The starting design is a 126-residue nanobody set against a cyclophilin TM1367-like domain-containing protein from a Candidatus Bathyarchaeota archaeon. All structures and outcomes here are computed, and none has been confirmed by experiment.

Target sequence: MAVSKIPVKIIVEGLEESEGVLARILSPRTVDAIVRLLPLEGRAGVWQGGVYFAVPLKMGAEKPRETVKMGDLAYWPLGSAFCIFFEDMRPHTPVNLIGQITGSIEVFRRVRSGMRIRVERRID

Starting binder: QVQLVESGGGLVQAGGSLRLSCAASGRTDSLFAMGWFRQAQGKEREFVATIFLTGGNTYYTNSVKGRFTISRDDATNTVYLQMNSLKPEDTAIYYCAAAEPLGNMDPAPSDNYAYWGQGTQVTVSS

Modelled complex:
């Protein structure tokens, strides 16, 4: 019984909680690897249009994308990082799309460098 | 904070090799990336190489690929730049830089690095 979409909670300390979904169809090997590592936690890095934190995963490109849209979740191979985009943009190096935000996107605009982010599987 | 100290610069003939070292001290547990920039006389500082400390991935400017190797000692807070097949155009002051994390997920712009060493001169003679 394969689950093609995996709901997650995204928790930034000091801010309201948000939600997302990881979707195997976007990057099956990357999504499977990330799901096996949940829950994930790290300190935020911030760039224009996005937030990231490092994860203990080393993977190469999978269906790499040079552009992303507001609300995309991705794995960034170069930095070994989980990325959350709150604007359309072109990342400096390609990313593996892994899912979408389904809750508040606005919370991520208020993330500052160094804040803790946690992603965990939401159990139904 | 983080302090960075470079060493290993010097004078070398074209075709030769040098290894630069950058020792990091202070609050280093939070560093995301360390890298090297260089500045030739009369030119803007340019990106050379970065190593990402969490995953060990490396990223190089095109003109040094295949000739330079950035590495990290797992047991220490030291990053190395092994420079082989040196050319006169590699002559520059080489700066170590560190980020905690990278503010832009882009290793190339110098503005994305919060901490800097004072530099070490590399001179490559023809």
């Amino acid at each position: 019984m394969a689950v093609s979409k995996i709901p997650v909670k995204i928790i930034v300390e000091g801010l309201e909680e948000s939600e997302g979904v990881l979707a195997r169809i976007l990057s099956p090997r990357t999504v499977d690897a990330i799901v096996r590592l949940l829950p994930l936690e790290g300190r935020a890095g911030v760039w224009q249009g996005g937030v990231y934190f490092a994860v203990p995963l080393k993977m190469g490109a999978e269906k790499p994308r040079e552009t992303v849209k507001m609300g995309d979740l991705a794995y960034w191979p170069l930095g070994s990082a989980f990325c959350i985009f709150f604007e359309d943009m072109r990342p400096h190096t390609p990313v593996n799309l892994i899912g979408q935000i389904t809750g508040s996107i606005e919370v991520f605009r208020r993330v500052r460098s160094g804040m803790r982010i946690r992603v965990e599987r939401r159990i139904d | 904070q983080v302090q960075l100290v470079e060493s290993g610069g010097g004078l070398v003939q074209a075709g030769g090799s040098l290894r630069l070292s950058c020792a990091a001290s202070g609050r280093t547990d939070s560093l995301f990336a360390m890298g090297w920039f260089r500045q030739a006389q009369g030119k803007e500082r340019e990106f050379v190489a970065t190593i990402f400390l969490t995953g060990g991935n490396t990223y190089y400017t095109n003109s040094v690929k295949g000739r330079f190797t950035i590495s990290r000692d797992d047991a220490t807070n030291t990053v190395y730049l092994q420079m082989n097949s040196l050319k006169p155009e590699d002559t520059a002051i080489y700066y170590c830089a560190a980020a905690e994390p990278l503010g832009n997920m882009d290793p190339a712009p110098s503005d994305n690095y919060a901490y800097w060493g004072q530099g070490t001169q590399v001179t490559v003679s023809s």

Residues are numbered sequentially along each chain, not by an antibody scheme. In the binder's CDR1, F32 rests on target Y52, A54 and G79. In CDR2, F52, N57 and Y59 gather around target L78, while T54 meets target A54. CDR3 reaches target W47, Y52, W76 and H92. This design is the current lead as we begin.

## Design 1

Q: Binder F52 lies against target W76, L78 and G79, L102 has a backbone hydrogen bond to target Y52, and G103 grazes target V46, W47 and Y52. Is the F52Y, L102F, G103A variant an improvement over the current lead?

A: No, it is predicted to be a large step backward, with no reliable placement on the target. All three changes add bulk, which may crowd a close fit.

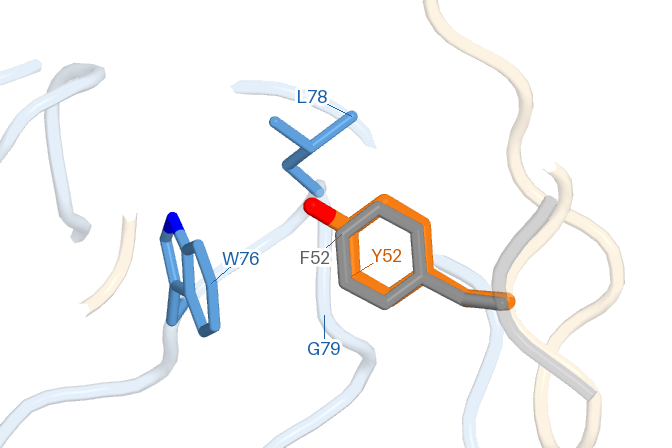
F52Y beside target W76, L78 and G79, with the old side chain gray, the new one orange and target residues blue. Here and below, any dashes link polar atoms that lie close in one sampled model; a bond that most other predictions lack is treated as absent in the text.

## Design 2

Q: Binder F32 rests on target Y52, A54 and G79, M105 nestles against target W47, Y52 and W76, and P107 brushes target H92. What do F32L, M105T and P107D do to binding?

A: They severely impair predicted binding, and the pose becomes uncertain. Smaller side chains at binder positions 32 and 105 may cover the target's aromatic rings poorly.

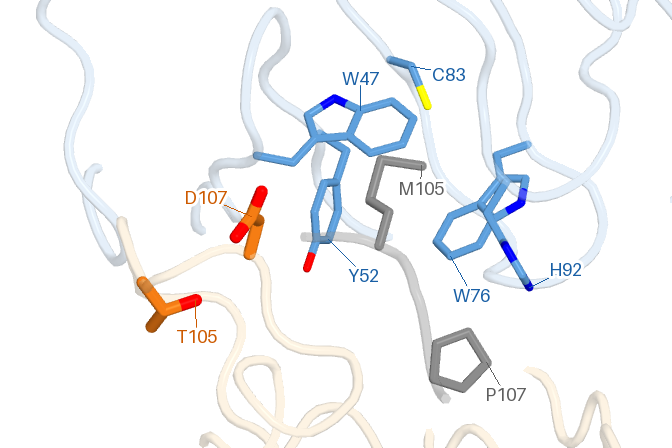
M105T and P107D, overlaid on the earlier pose, with target W47, Y52, W76 and H92.

## Design 3

Q: Binder Y59 and D106 both hydrogen-bond to target H92, and Y59 also leans on target L78. Could you say whether Y59R with D106S is favourable for binding?

A: It is strongly unfavourable in the prediction, which finds no dependable pose. Replacing two partners of target H92 at once may loosen this edge of the interface.

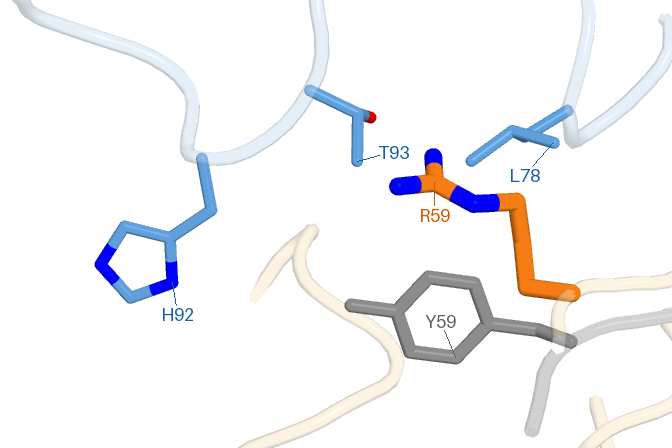
Y59R with target L78, H92 and T93.

## Design 4

Q: Binder G55 makes a backbone hydrogen bond to target K58, and P101 skims target A44, G45, Y52 and S113. Are G55Y and P101S likely to make the binder stickier?

A: Yes, it is predicted to be stickier, and this becomes the current lead. Binder Y55 keeps the bond and spreads over target A54, V55, P56 and S80, while S101 settles against target Y52.

Elsewhere, binder L102 meets target W76, and binder N104 and M105 gain backbone hydrogen bonds to target H92 and T93 respectively. Binder Y59 loses its bond to H92. Removing proline may let CDR3 settle better, though the tyrosine could also contribute.

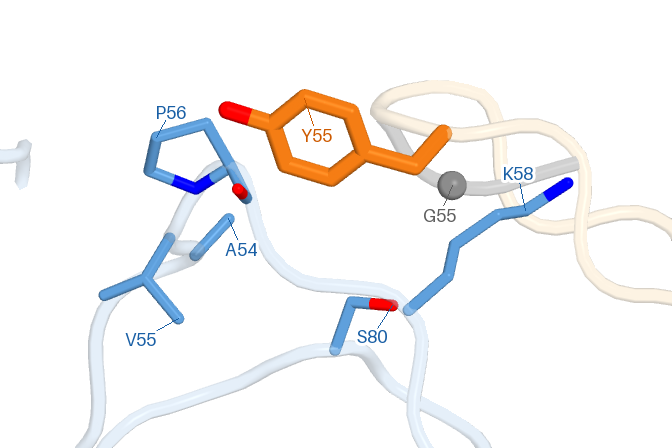
G55Y with target A54, V55, P56, K58 and S80.

## Design 5

Q: Binder Y55 now covers target A54, V55, P56 and S80, L102 touches target W76, and D106 sits against target H92. Is binding enhanced by Y55G, L102I and D106G?

A: Yes, predicted binding is enhanced, so the current lead now carries P101S, L102I and D106G. The restored G55 still bonds to target K58, I102 makes backbone hydrogen bonds to target W47 and Y52, and G106 only grazes target H92. Branched isoleucine may hold the backbone in a shape suited to these target strands. The tyrosine's extra contacts appear dispensable in this combination.

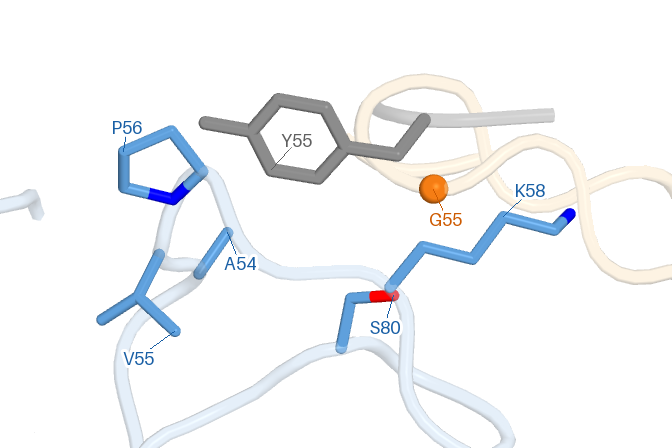
Y55G with target A54, V55, P56, K58 and S80.

## Design 6

Q: Binder G56 lightly touches target K58, and I102 bonds to target W47 and Y52. Do G56Y and I102T cost us anything in binding?

A: Yes, much of the predicted binding is lost, along with any clear pose. Threonine keeps isoleucine's branching but is smaller and polar, so branching alone may be insufficient. Alternatively, the CDR2 turn may need its glycine.

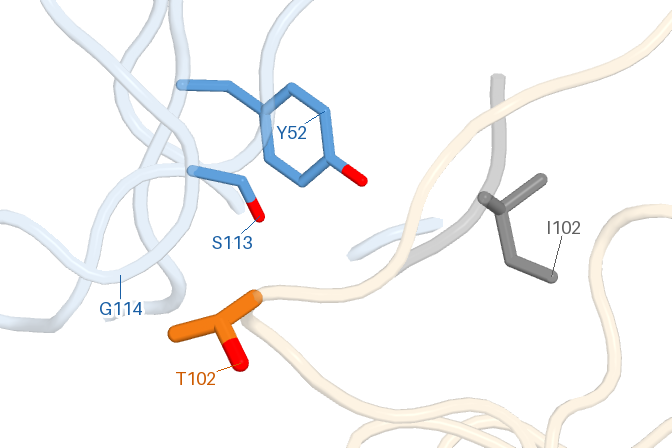
I102T, overlaid on the earlier pose, with target Y52, S113 and G114.

## Design 7

Q: Binder G55 bonds to target K58, G56 brushes that lysine, and I102 bonds to target W47 and Y52. Do G55F, G56D and I102E improve on the current lead?

A: No, the computed result is far worse, and the binder has no trustworthy position. Losing both glycines could strain the turn, and glutamate may be costly to bury near aromatic rings.

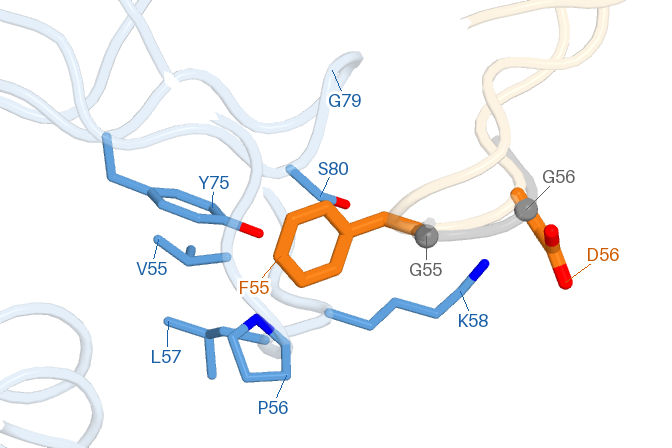
G55F and G56D, overlaid on the earlier pose, with target V55, P56, L57, K58 and S80.

## Design 8

Q: Binder G55 bonds to target K58, and Y59 now rests on target H92. How do G55D and Y59D affect binding?

A: They sharply impair modelled binding and leave the pose unresolved. An acid near a lysine can look attractive, but any benefit may be outweighed by losing glycine's flexibility or tyrosine's broad ring.

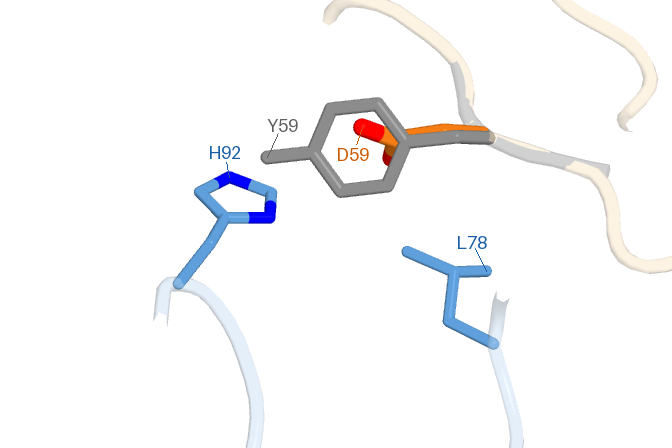
Y59D, overlaid on the earlier pose, with target L78 and H92.

## Design 9

Q: Binder N104 lies on target W47, while M105 by now only skims target H92. Would you call N104F with M105G favourable for binding?

A: No, the pair is predicted to be very unfavourable. Binder F104 contacts target M89 and R90 instead of W47, and G105 gains a backbone hydrogen bond to target H92. Meanwhile, binder G55 loses its bond to target K58, suggesting that rearranging CDR3 can disturb CDR2.

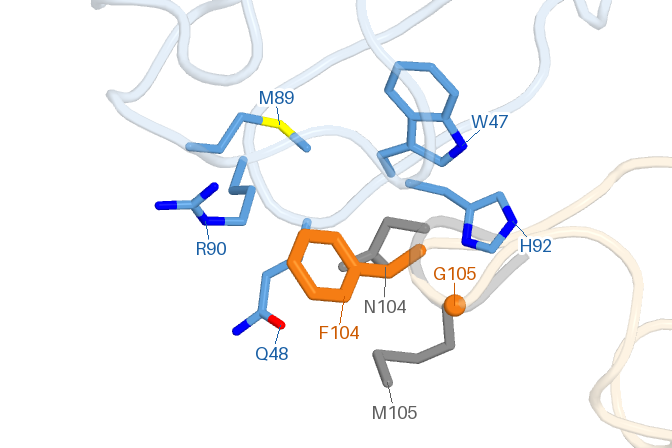
N104F and M105G with target W47, M89, R90 and H92.

## Design 10

Q: Binder F32 contacts target Y52, A54, W76 and G79, F52 covers target L78 and G79, and T54 meets target A54. Is the F32M, F52Y, T54L variant an improvement?

A: No, it is a major predicted setback, without a convincing pose. Reshaping three neighbouring side chains probably spoils the fit on this largely nonpolar patch, though their effects cannot be separated.

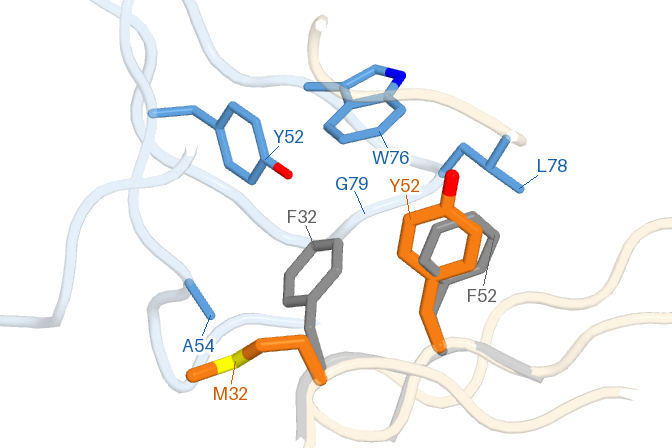
F32M and F52Y, overlaid on the earlier pose, with target Y52, A54, W76, L78 and G79.

## Design 11

Q: Binder M105 and P107 make only glancing contact with target H92. Is binding enhanced by M105G and P107I?

A: No, expected binding is greatly diminished, and no firm pose emerges. Such light contacts do not explain the loss. Adding glycine while removing proline may leave CDR3 too floppy.

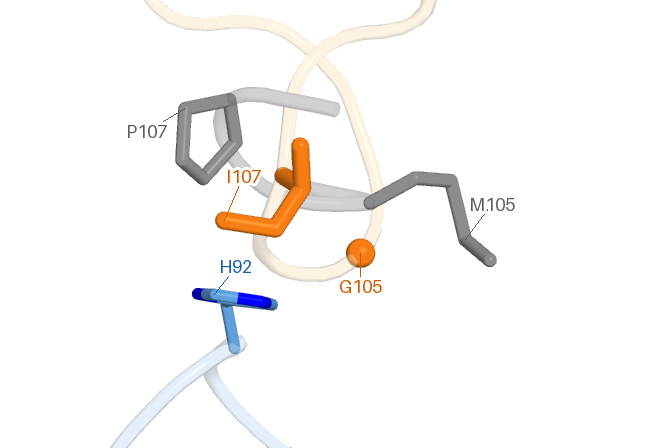
M105G and P107I, overlaid on the earlier pose, with target H92.

## Design 12

Q: Binder F52 covers target L78 and G79, G103 grazes target W47, and N104 presses on that same ring. Is there a cost to F52Y, G103P and N104D?

A: Yes, predicted binding falls steeply and the placement is unclear. Proline may distort CDR3, or the added hydroxyl or charge may fit poorly. F52Y has now featured in three poor designs, but never alone.

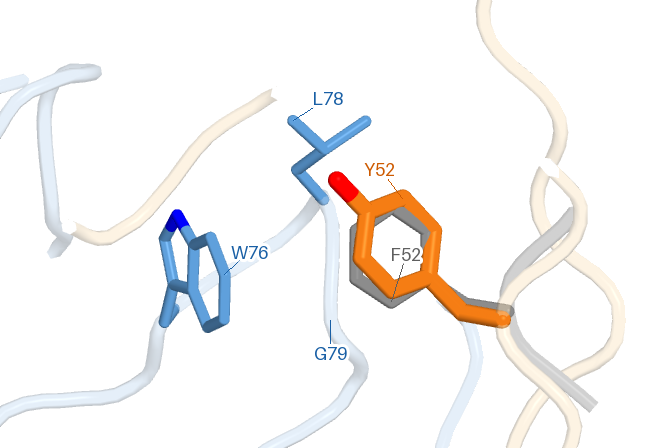
F52Y with target W76, L78 and G79.

## Design 13

Q: Binder F52 sits over target L78 and G79, and G55 bonds to target K58. Does F52M with G55T improve on the current lead?

A: No, the prediction puts it far behind, with no settled pose. Methionine may be a poor substitute for a flat ring over target G79, and threonine may restrict the turn.

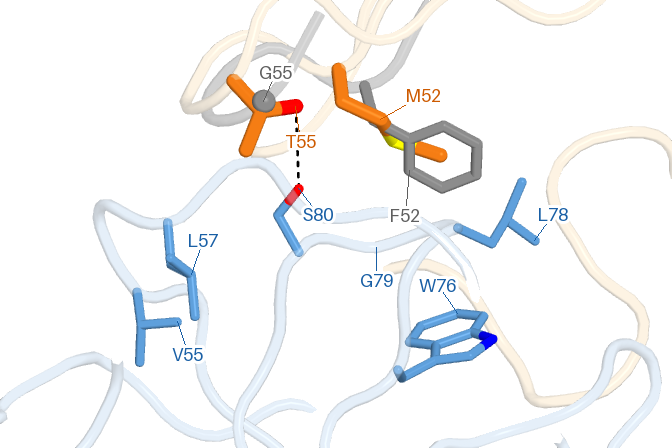
G55T and F52M with target V55, L57, W76, L78, G79 and S80.

## Design 14

Q: Binder F32 spans target Y52, A54, W76 and G79, while G55 bonds to target K58. What happens to binding with F32L and G55Y?

A: Modelled binding is badly impaired. Binder Y55 again covers target A54, V55, P56 and S80, but without the K58 bond, and L32 retains only target Y52. Since G55Y was tolerated in design 4, losing the F32 ring is the likelier cause, although CDR3 also differs between those designs.

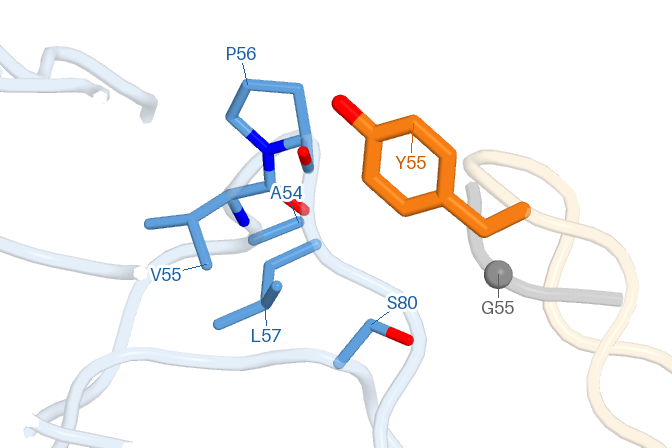
G55Y with target A54, V55, P56, L57 and S80.

## Design 15

Q: Binder I102 bonds to target W47 and Y52, N104 leans on target W47, and S110 has no consistent contact. Could you say whether I102L, N104G and S110A are favourable together?

A: They are highly unfavourable by prediction, and the binder cannot be placed reliably. Earlier leads had leucine at 102, so suspicion falls mainly on removing the N104 side chain.

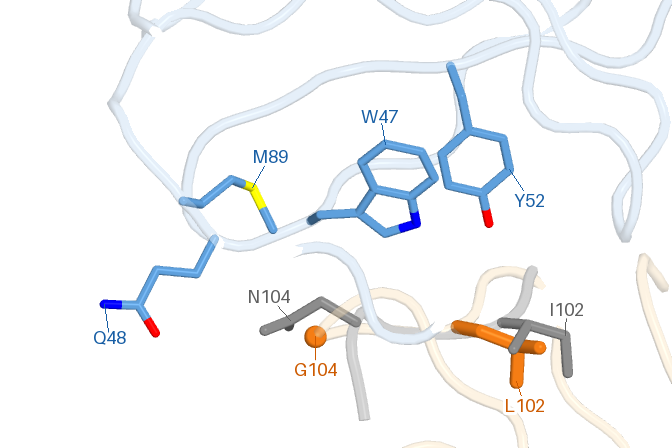
N104G and I102L with target W47, Q48, Y52 and M89.

## Design 16

Q: Neither S30 nor S110 of the binder keeps in contact with the target. Are S30K and S110A likely to make it stickier?

A: Yes, it is expected to be stickier, and both changes join the current lead. Binder K30 just reaches target R43, A110 makes no lasting contact, and N104 gains hydrogen bonds to the backbone of target R90 and H92. Binder R27 also comes near target R43, which should be repulsive. The new bonds may help, but the changed residues' own contacts do not explain the gain.

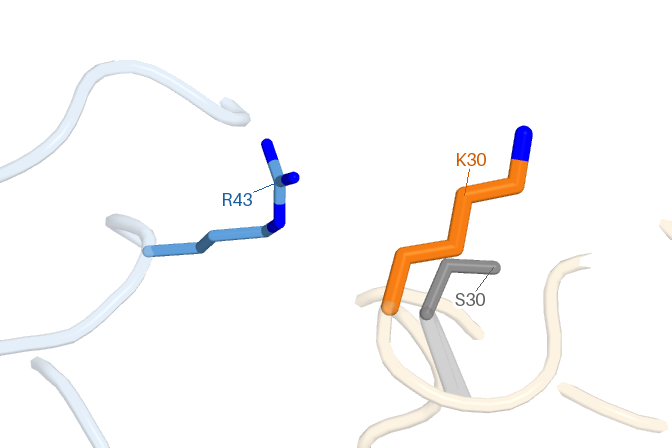
S30K with target R43.

## Design 17

Q: Binder K30 brushes target R43, G55 bonds to target K58, and I102 bonds to target W47 and Y52. Do K30D, G55W and I102Y enhance binding?

A: No, computed binding is much diminished, with no credible pose. Aspartate might complement target R43, but the two large rings may disrupt the backbone bonds.

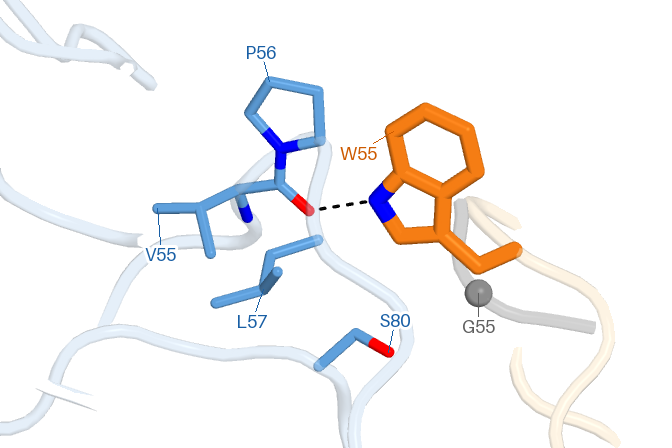
G55W with target V55, P56, L57 and S80.

## What this target wants

Design 16 is the best overall, with predicted binding far better than the start and a confidently modelled interface. It carries S30K, P101S, L102I, D106G and S110A.

Final binder: QVQLVESGGGLVQAGGSLRLSCAASGRTDKLFAMGWFRQAQGKEREFVATIFLTGGNTYYTNSVKGRFTISRDDATNTVYLQMNSLKPEDTAIYYCAAAESIGNMGPAPADNYAYWGQGTQVTVSS

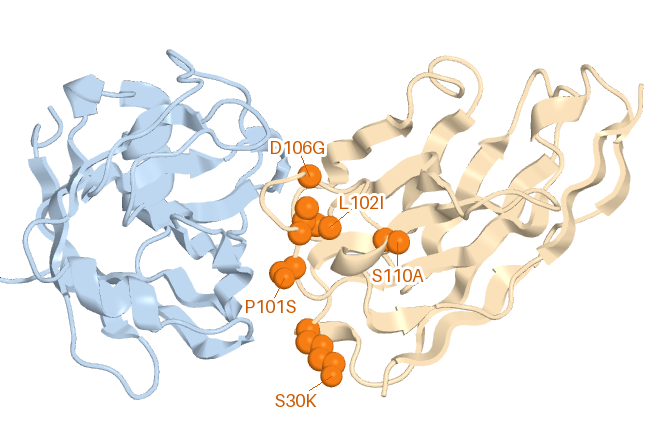
The final complex, with the target pale blue, the binder pale orange and side chains that differ from the start as orange spheres.

The predictions favour phenylalanines at binder positions 32 and 52, covering the patch formed by target Y52, A54, W76, L78 and G79. Around them, binder T54 meets target A54, G55 bonds to target K58, N57 bonds to K58 and the backbone of target P77 and L78, and Y59 rests on target H92.

In CDR3, they favour isoleucine at 102, with backbone bonds to target W47 and Y52, and asparagine at 104, which lies against target W47 and M89 and bonds to the backbone of R90 and H92. Small residues at binder positions 101, 103 and 106 accompany this fit.

The predictions discourage replacing either phenylalanine, Y59 or N104, putting polar or aromatic side chains at 102, adding acids to CDR2, or placing glycine at 105. Bulk at 55 brings no dependable benefit. Because every design combines changes, each of these preferences remains an inference.